The target is a DUF4325 domain-containing protein from Cyclobacteriaceae, and the sequence shown may be just one domain of it. Its site combines exposed loops with neighbouring helices, and the binder, a 71-residue minibinder, lays two helices across it.

Target sequence: MIQLTEILGKPIAILHSDGLKVYDAIMEELVTNGTVELNFEGVSTCTTAFLNASLGKVLINSPKSTDLIQILNADNSTLEKIQWVKQNALDQARREAREESLREYLENA

Starting binder: SEEELEEKIDEEIVKVIKSEKLLFEDFIKRLKEENPGVSEEVIEELKILFNIYLEVLEKMIVKELRLEFLQ

Backbone model:
Amino acid sequence: MIQLTEILGKPIAILHSDGLKVYDAIMEELVTNGTVELNFEGVSTCTTAFLNASLGKVLINSPKSTDLIQILNADNSTLEKIQWVKQNALDQARREAREESLREYLENA
Amino acid sequence: SEEELEEKIDEEIVKVIKSEKLLFEDFIKRLKEENPGVSEEVIEELKILFNIYLEVLEKMIVKELRLEFLQ
Repeated sequence: MIQLTEILGKPIAILHSDGLKVYDAIMEELVTNGTVELNFEGVSTCTTAFLNASLGKVLINSPKSTDLIQILNADNSTLEKIQWVKQNALDQARREAREESLREYLENA
Repeated sequence: SEEELEEKIDEEIVKVIKSEKLLFEDFIKRLKEENPGVSEEVIEELKILFNIYLEVLEKMIVKELRLEFLQ
């Protein structure tokens, strides 16, 4: 389990750079345990920049991890931001996969 | 260095504010679609509140990064 306030040392999850620290922690947990729980208890402020750099980056790189990441103790405002970030990340991942497939087709034609 | 700190502050502010604005724009779009009768006065009040929120975020970013620099 990743407790965000402990990793960050503060009750806020605002900075993009802090999101990158959480990204590293998520990837380590996924490699080690196959699943991860993100615990938002004690987080008073959360931004989409933080979420994009953490959860969003994981899902862009590994969209199948969607079902391996569980969100704990997030309030409704944070859950709405998380859902928005997840949808954008998965849309980006789908777009990148389509563009890669098209490029490979054209290069092999 | 102080120059590197100020650059990081500016970069974080830009990233945070830009991303929050995209969410707010999407929220306003969905609000109008789901509530076509919503008044422009309500929309303007929401924009005012959102801008106050952005000002608070900017101050929090500066504070957090300056505290990290001192440590």

On the target, one loop presents Lys10, Ile12, Ile14 and Leu15, leading into helical His16, Ser17 and Asp18. Another carries Thr45 to Thr47, followed by helical Thr48, Ala49 and Asn52. Glu80, Lys81 and Trp84 complete the site. All structures and binding effects here are computed predictions, and none has been measured.

## Trial 1: K15Y

Would the K15Y variant bind the target less well than the starting design? No, it is predicted to bind about as well. In the binder's first helix, Lys15 rests against target His16, whereas tyrosine meets target Ala49. Binder Glu12 loses its hydrogen bonds to target Ser17 and its packing with His16, while binder Asp26 and Glu64 gain contact with target Trp84 and Leu15, respectively. These shifts may cancel out, and Lys15 stays.

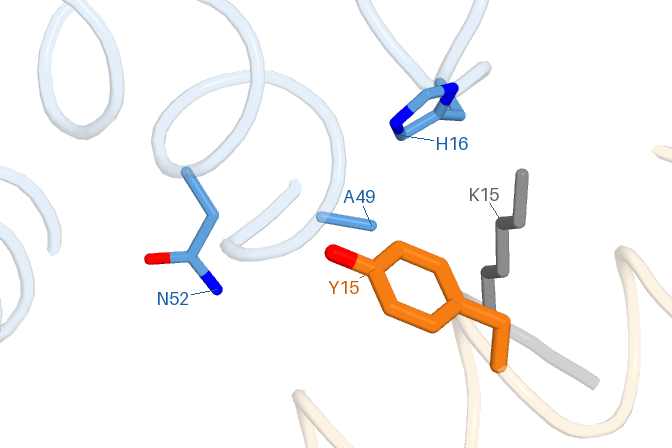
K15Y beside target His16, Ala49 and Asn52, with the old side chain gray, the new one orange and target residues blue. The close-ups each come from a single predicted structure, whose polar contacts are dashed; the description keeps to bonds found in a majority of the models.

## Trial 2: E68Y

Would E68Y leave the binder binding any differently from the best design so far? Yes, far more weakly, according to the prediction. Glu68, in the second helix, lies near the like-charged target Asp18. Tyrosine removes that charge but only grazes target Lys10 and Lys21, and binder Val16 and Ile61 both lose contact with target Ile14. Losing that hydrophobic packing may outweigh any relief from repulsion.

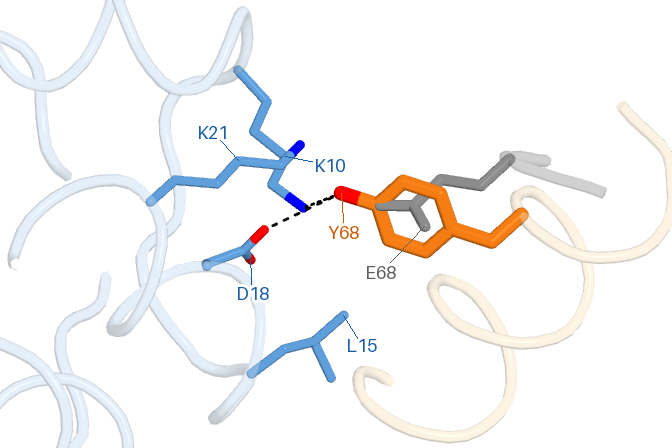
E68Y with target Lys10, Leu15, Asp18 and Lys21.

## Trial 3: I61Q

Following I61Q, how does the binder compare with the best design so far? Its predicted binding is much worse. Ile61, in the second helix, nestles against target Ile14 and Leu15. The glutamine variant cannot be placed reliably, so its contacts are unknown, but a polar amide is probably a poor partner for these hydrocarbon side chains.

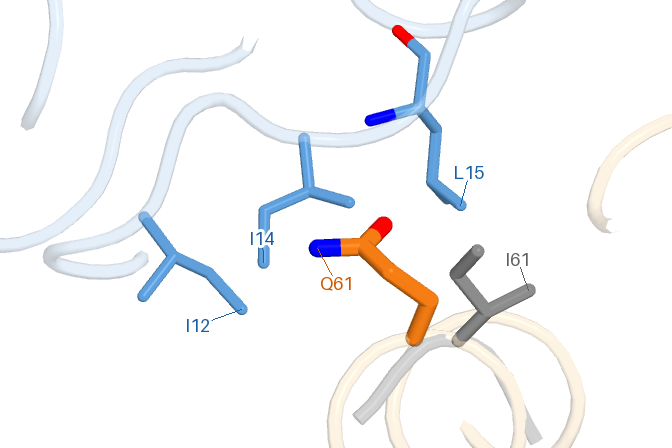
I61Q laid onto the earlier design's pose, with target Ile12, Ile14 and Leu15.

## Trial 4: E20Q

How does E20Q rate as a change to binding? Most likely very harmful, by computation. Glu20, in the first helix, touches target Thr47, hydrogen-bonds to the side chain and backbone of Thr48, and forms a salt bridge with Lys81. Glutamine has similar reach but no charge, and the model finds no dependable binding arrangement for it. This suggests that the negative charge matters.

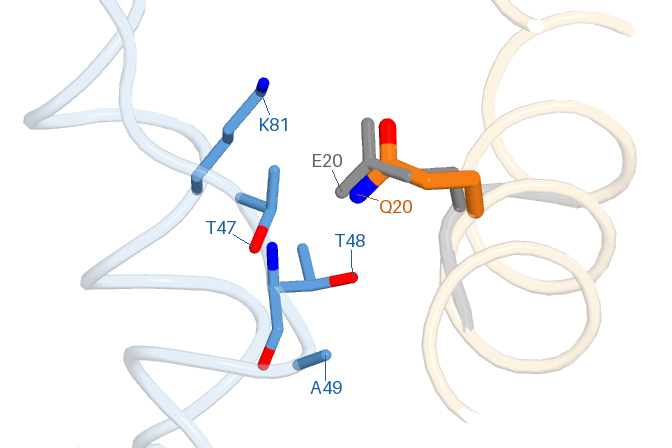
E20Q laid onto the earlier design's pose, with target Thr47, Thr48, Ala49 and Lys81.

## Trial 5: E20D

Does the E20D variant hold the target more tightly? Seemingly not; its predicted grip loosens greatly. Aspartate keeps the charge and still hydrogen-bonds to target Thr48, but is one carbon shorter and misses Thr47 and Lys81. Binder Tyr53 also loses target Lys81, and binder Val16 and Ile61 lose target Ile14. New hydrogen bonds to target Ala49 and Trp84 do not compensate. Position 20 appears to need both charge and reach.

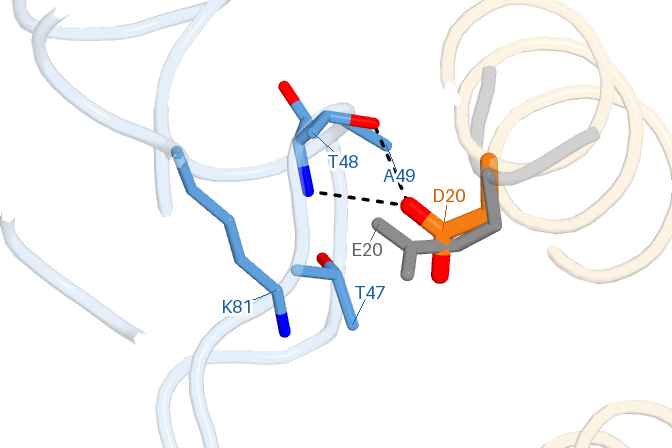
E20D with target Thr47, Thr48, Ala49 and Lys81.

## Trial 6: L57M

Would the L57M variant bind less well than the best design so far? Yes, far less well in the model. Leu57, in the second helix, sits against target Ile14 and Thr47. Methionine keeps Ile14 but trades Thr47 for Thr45. Its flexible, unbranched chain may fill the space less snugly, although this small change in contacts hardly explains so large a loss.

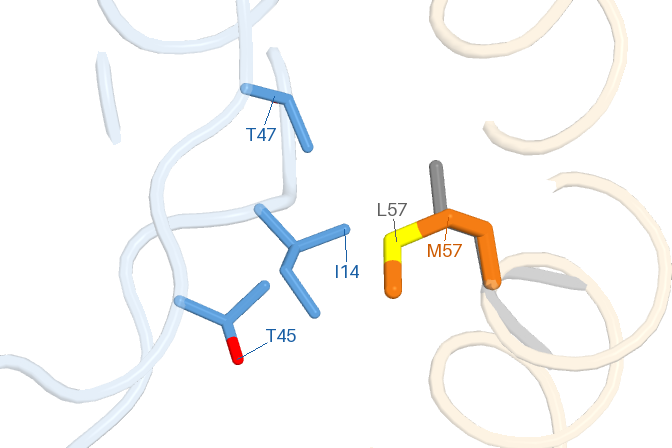
L57M with target Ile14, Thr45 and Thr47.

## Trial 7: L57I

Would L57I make any difference to binding? Yes, the binder is expected to bind much more weakly. Isoleucine is as large and as hydrophobic as leucine, but branches closer to the backbone. It loses target Ile14 and only brushes Thr45 and Thr47, suggesting that shape counts here as well as hydrophobicity.

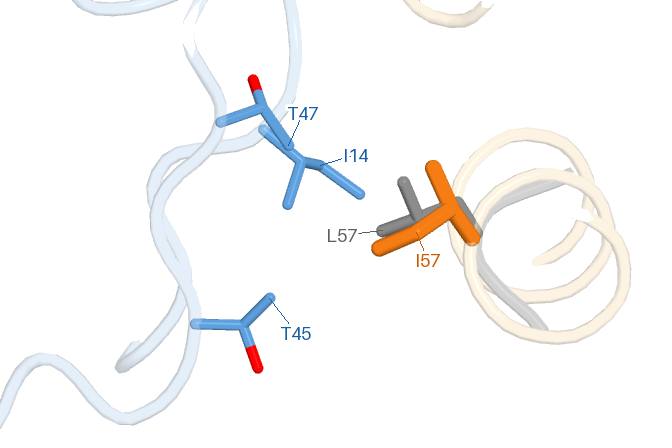
L57I with target Ile14, Thr45 and Thr47.

## Trial 8: D26V

After D26V, how does the binder compare with the best design so far? It is predicted to bind far worse. Asp26, in the first helix, scarcely reaches target Trp84. Valine does settle against that ring, but binder Leu22 loses its own contact with it, and binder Leu23 loses target Thr48. The new contact may come at the expense of better ones nearby.

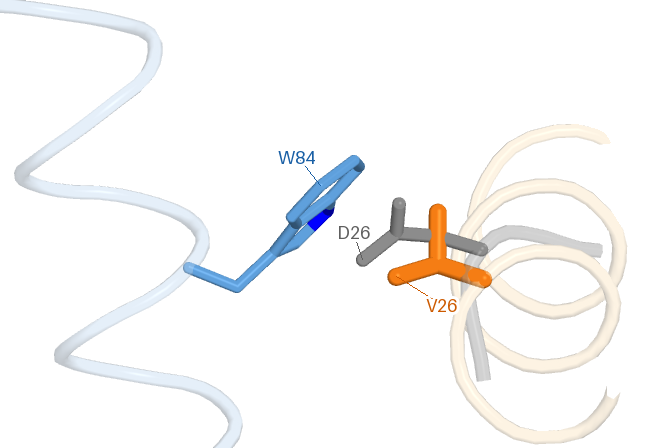
D26V with target Trp84.

## Trial 9: V16A

What is the verdict on V16A? Most likely harmful to binding, the model suggests. Val16, in the first helix, fits among target Ile14, Thr47 and Ala49, while the smaller alanine just skims Ala49. Binder Ser19 and Leu23 also lose contacts with target Thr48, and binder Tyr53 loses its hydrogen bond to target Lys81. Valine's bulk probably helps seat the surrounding interface.

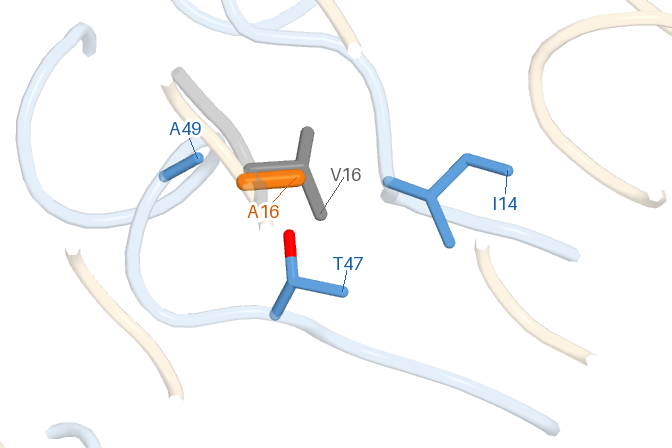
V16A with target Ile14, Thr47 and Ala49.

## Trial 10: L65Y

Does the L65Y variant grip the target more firmly? Apparently not; its computed hold is far weaker. Leu65, in the second helix, lies against target Leu15. With tyrosine, the binder's position becomes uncertain. The larger, rigid ring may not fit where two leucines meet, though no contacts are available to confirm this.

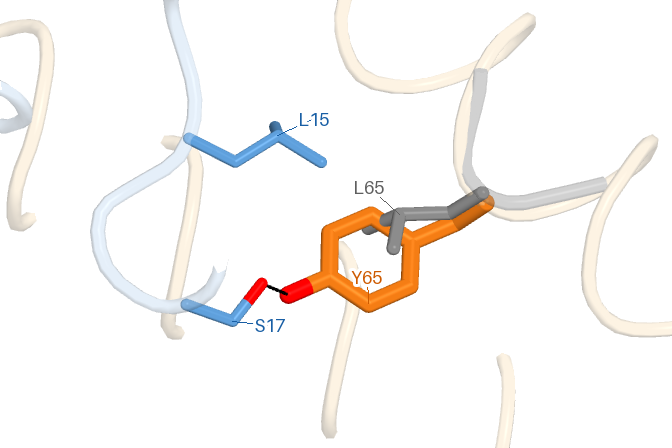
L65Y with target Leu15 and Ser17.

## Trial 11: E64T

Would the E64T variant bind less well than the best design so far? No, it is predicted to bind better. Glu64, in the second helix, forms a salt bridge with target Lys10 and touches Ile12. Threonine gives up the salt bridge and packs against both residues. An exposed charge pair often contributes little because water competes for it, and a compact side chain with a methyl group may suit this loop better. E64T is carried forward.

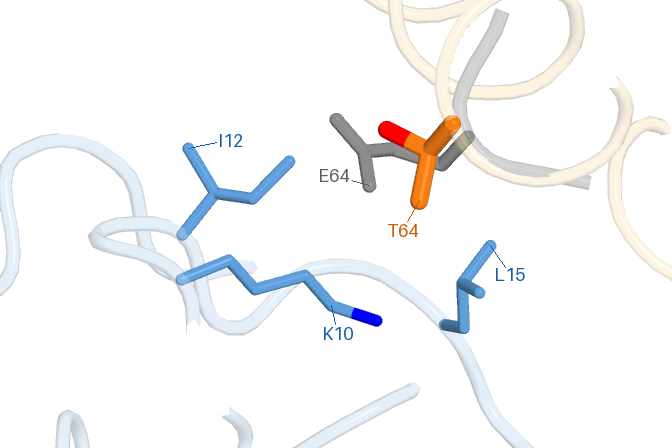
E64T with target Lys10, Ile12 and Leu15.

## Trial 12: L57Q

Would L57Q change binding relative to the best design so far, which now contains Thr64? Yes, predicted binding is far weaker. Glutamine puts a polar group where Leu57 meets target Ile14 and Thr47, and no trustworthy placement emerges. Together with methionine and isoleucine, this points to a need for leucine's particular nonpolar shape.

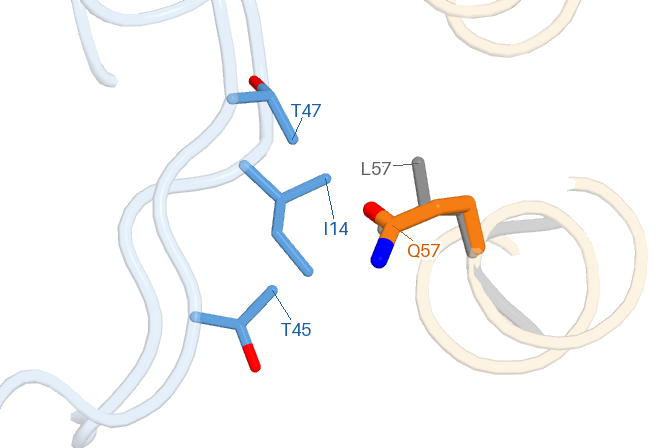
L57Q laid onto the earlier design's pose, with target Ile14, Thr45 and Thr47.

## Trial 13: L23F

With L23F, how does the binder compare with the best design so far? It binds better in the model. Leu23, in the first helix, contacts target Thr48, Lys81 and Trp84. Phenylalanine keeps these and extends to Glu80. Binder Asp26 also comes to rest against target Trp84, and binder Arg30 forms a salt bridge with target Glu80. The broad aromatic ring plausibly covers this helical surface more fully. L23F is kept alongside E64T.

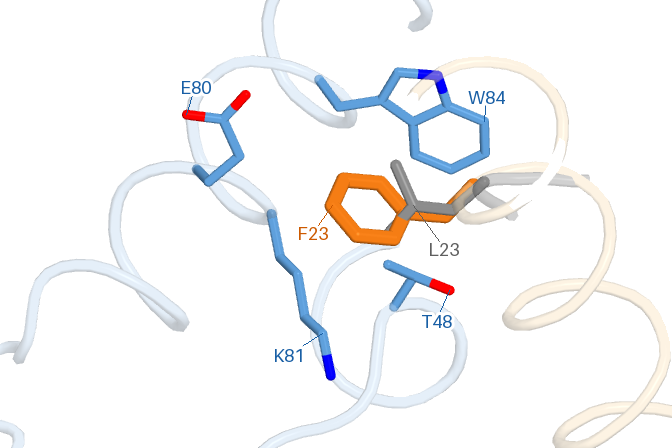
L23F with target Thr48, Glu80, Lys81 and Trp84.

## Trial 14: E12G

How should E12G be rated for binding? Most likely harmful, according to the prediction. Glu12, in the first helix, lies along target Leu15 and His16 and hydrogen-bonds to the backbone of His16 and Ser17, as well as to the Ser17 side chain. Glycine makes no lasting contact. Removing a carboxylate so well suited to accepting these bonds probably explains the loss.

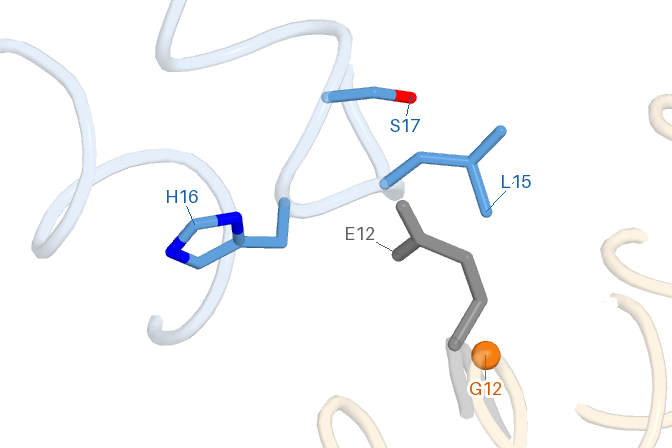
E12G with target Leu15, His16 and Ser17.

## Trial 15: E12Y

Does the E12Y variant cling to the target more tightly? Seemingly not; its modelled grip weakens sharply, and where it sits is unclear. Tyrosine cannot reproduce glutamate's hydrogen bonding at target His16 and Ser17. Since it fares worse than glycine, its ring may also crowd the site.

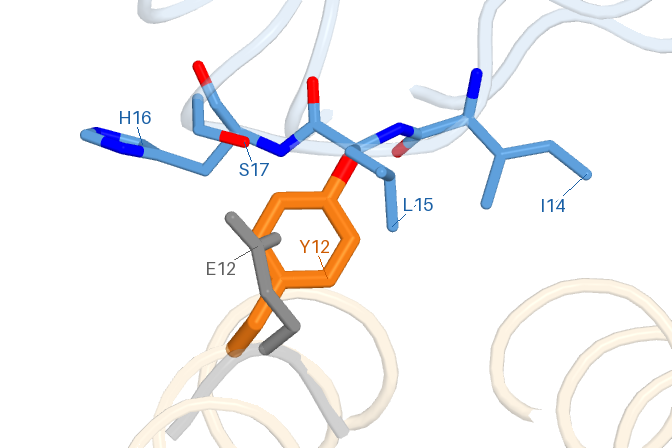
E12Y laid onto the earlier design's pose, with target Ile14, Leu15, His16 and Ser17.

## Trial 16: E12T

Would the E12T variant bind less well than the best design so far? Yes, it is expected to bind much less well. Threonine is polar but short, making only glancing contact with target Leu15 and none of glutamate's hydrogen bonds. Binder Ser19 also loses its packing against target Thr48 and Ala49, and binder Thr64 loses target Lys10. This wider disturbance may explain why threonine costs more than glycine.

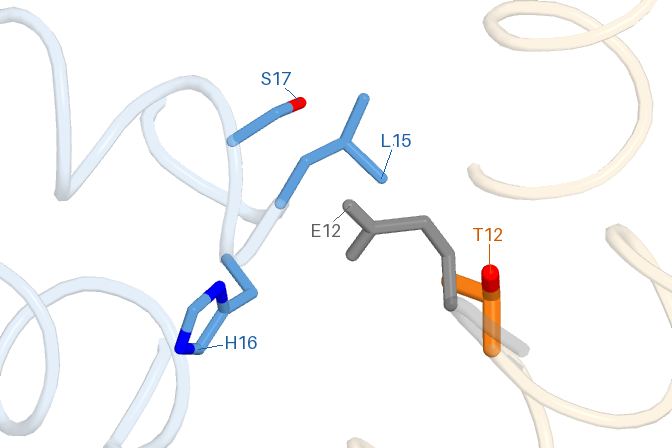
E12T with target Leu15, His16 and Ser17.

## Trial 17: M60S

Would M60S leave the binder binding any differently from the best design so far? No, predicted binding is essentially unchanged. Met60, in the second helix, spans target Ile12, Ile14 and Thr45, while serine only just reaches Ile14. The contacts do not explain this tolerance, but methionine's packing seems to contribute little overall. With no gain from the replacement, Met60 stays.

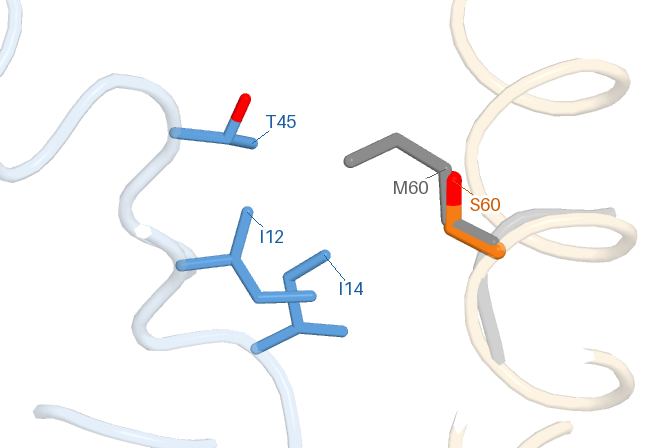
M60S with target Ile12, Ile14 and Thr45.

## What this target wants from a binder

The best design overall carries L23F and E64T. It is predicted to bind far better than the starting design, with a confidently modelled interface.

Final binder: SEEELEEKIDEEIVKVIKSEKLFFEDFIKRLKEENPGVSEEVIEELKILFNIYLEVLEKMIVKTLRLEFLQ

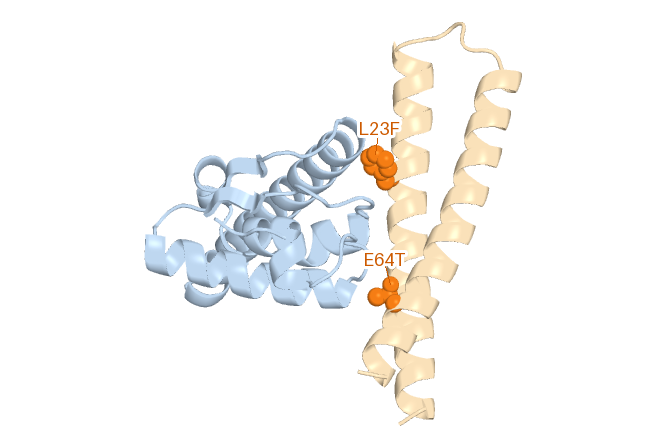
The whole final complex, with the target pale blue, the binder pale orange and the side chains that differ from the start as orange spheres.

The predictions favor glutamate at binder positions 12 and 20. Glu12 hydrogen-bonds to target His16 and Ser17, while Glu20 has the length and charge to engage both Thr48 and Lys81 on the target.

They also favor closely fitting aliphatic side chains around target Ile14, Leu15 and Thr47, supplied by binder Val16, Leu57, Ile61 and Leu65. Phenylalanine is preferred to leucine at binder position 23, facing target Trp84 and its neighbours, and threonine to glutamate at 64, beside target Lys10 and Ile12. Binder positions 15 and 60 each tolerate the one replacement tried.

The predictions argue against shortening or neutralizing either key glutamate, shrinking Val16, reshaping Leu57, or putting glutamine at 57 or 61. They also disfavor tyrosine at 12, 65 or 68, and valine at 26, where a new contact comes with the loss of neighbouring ones.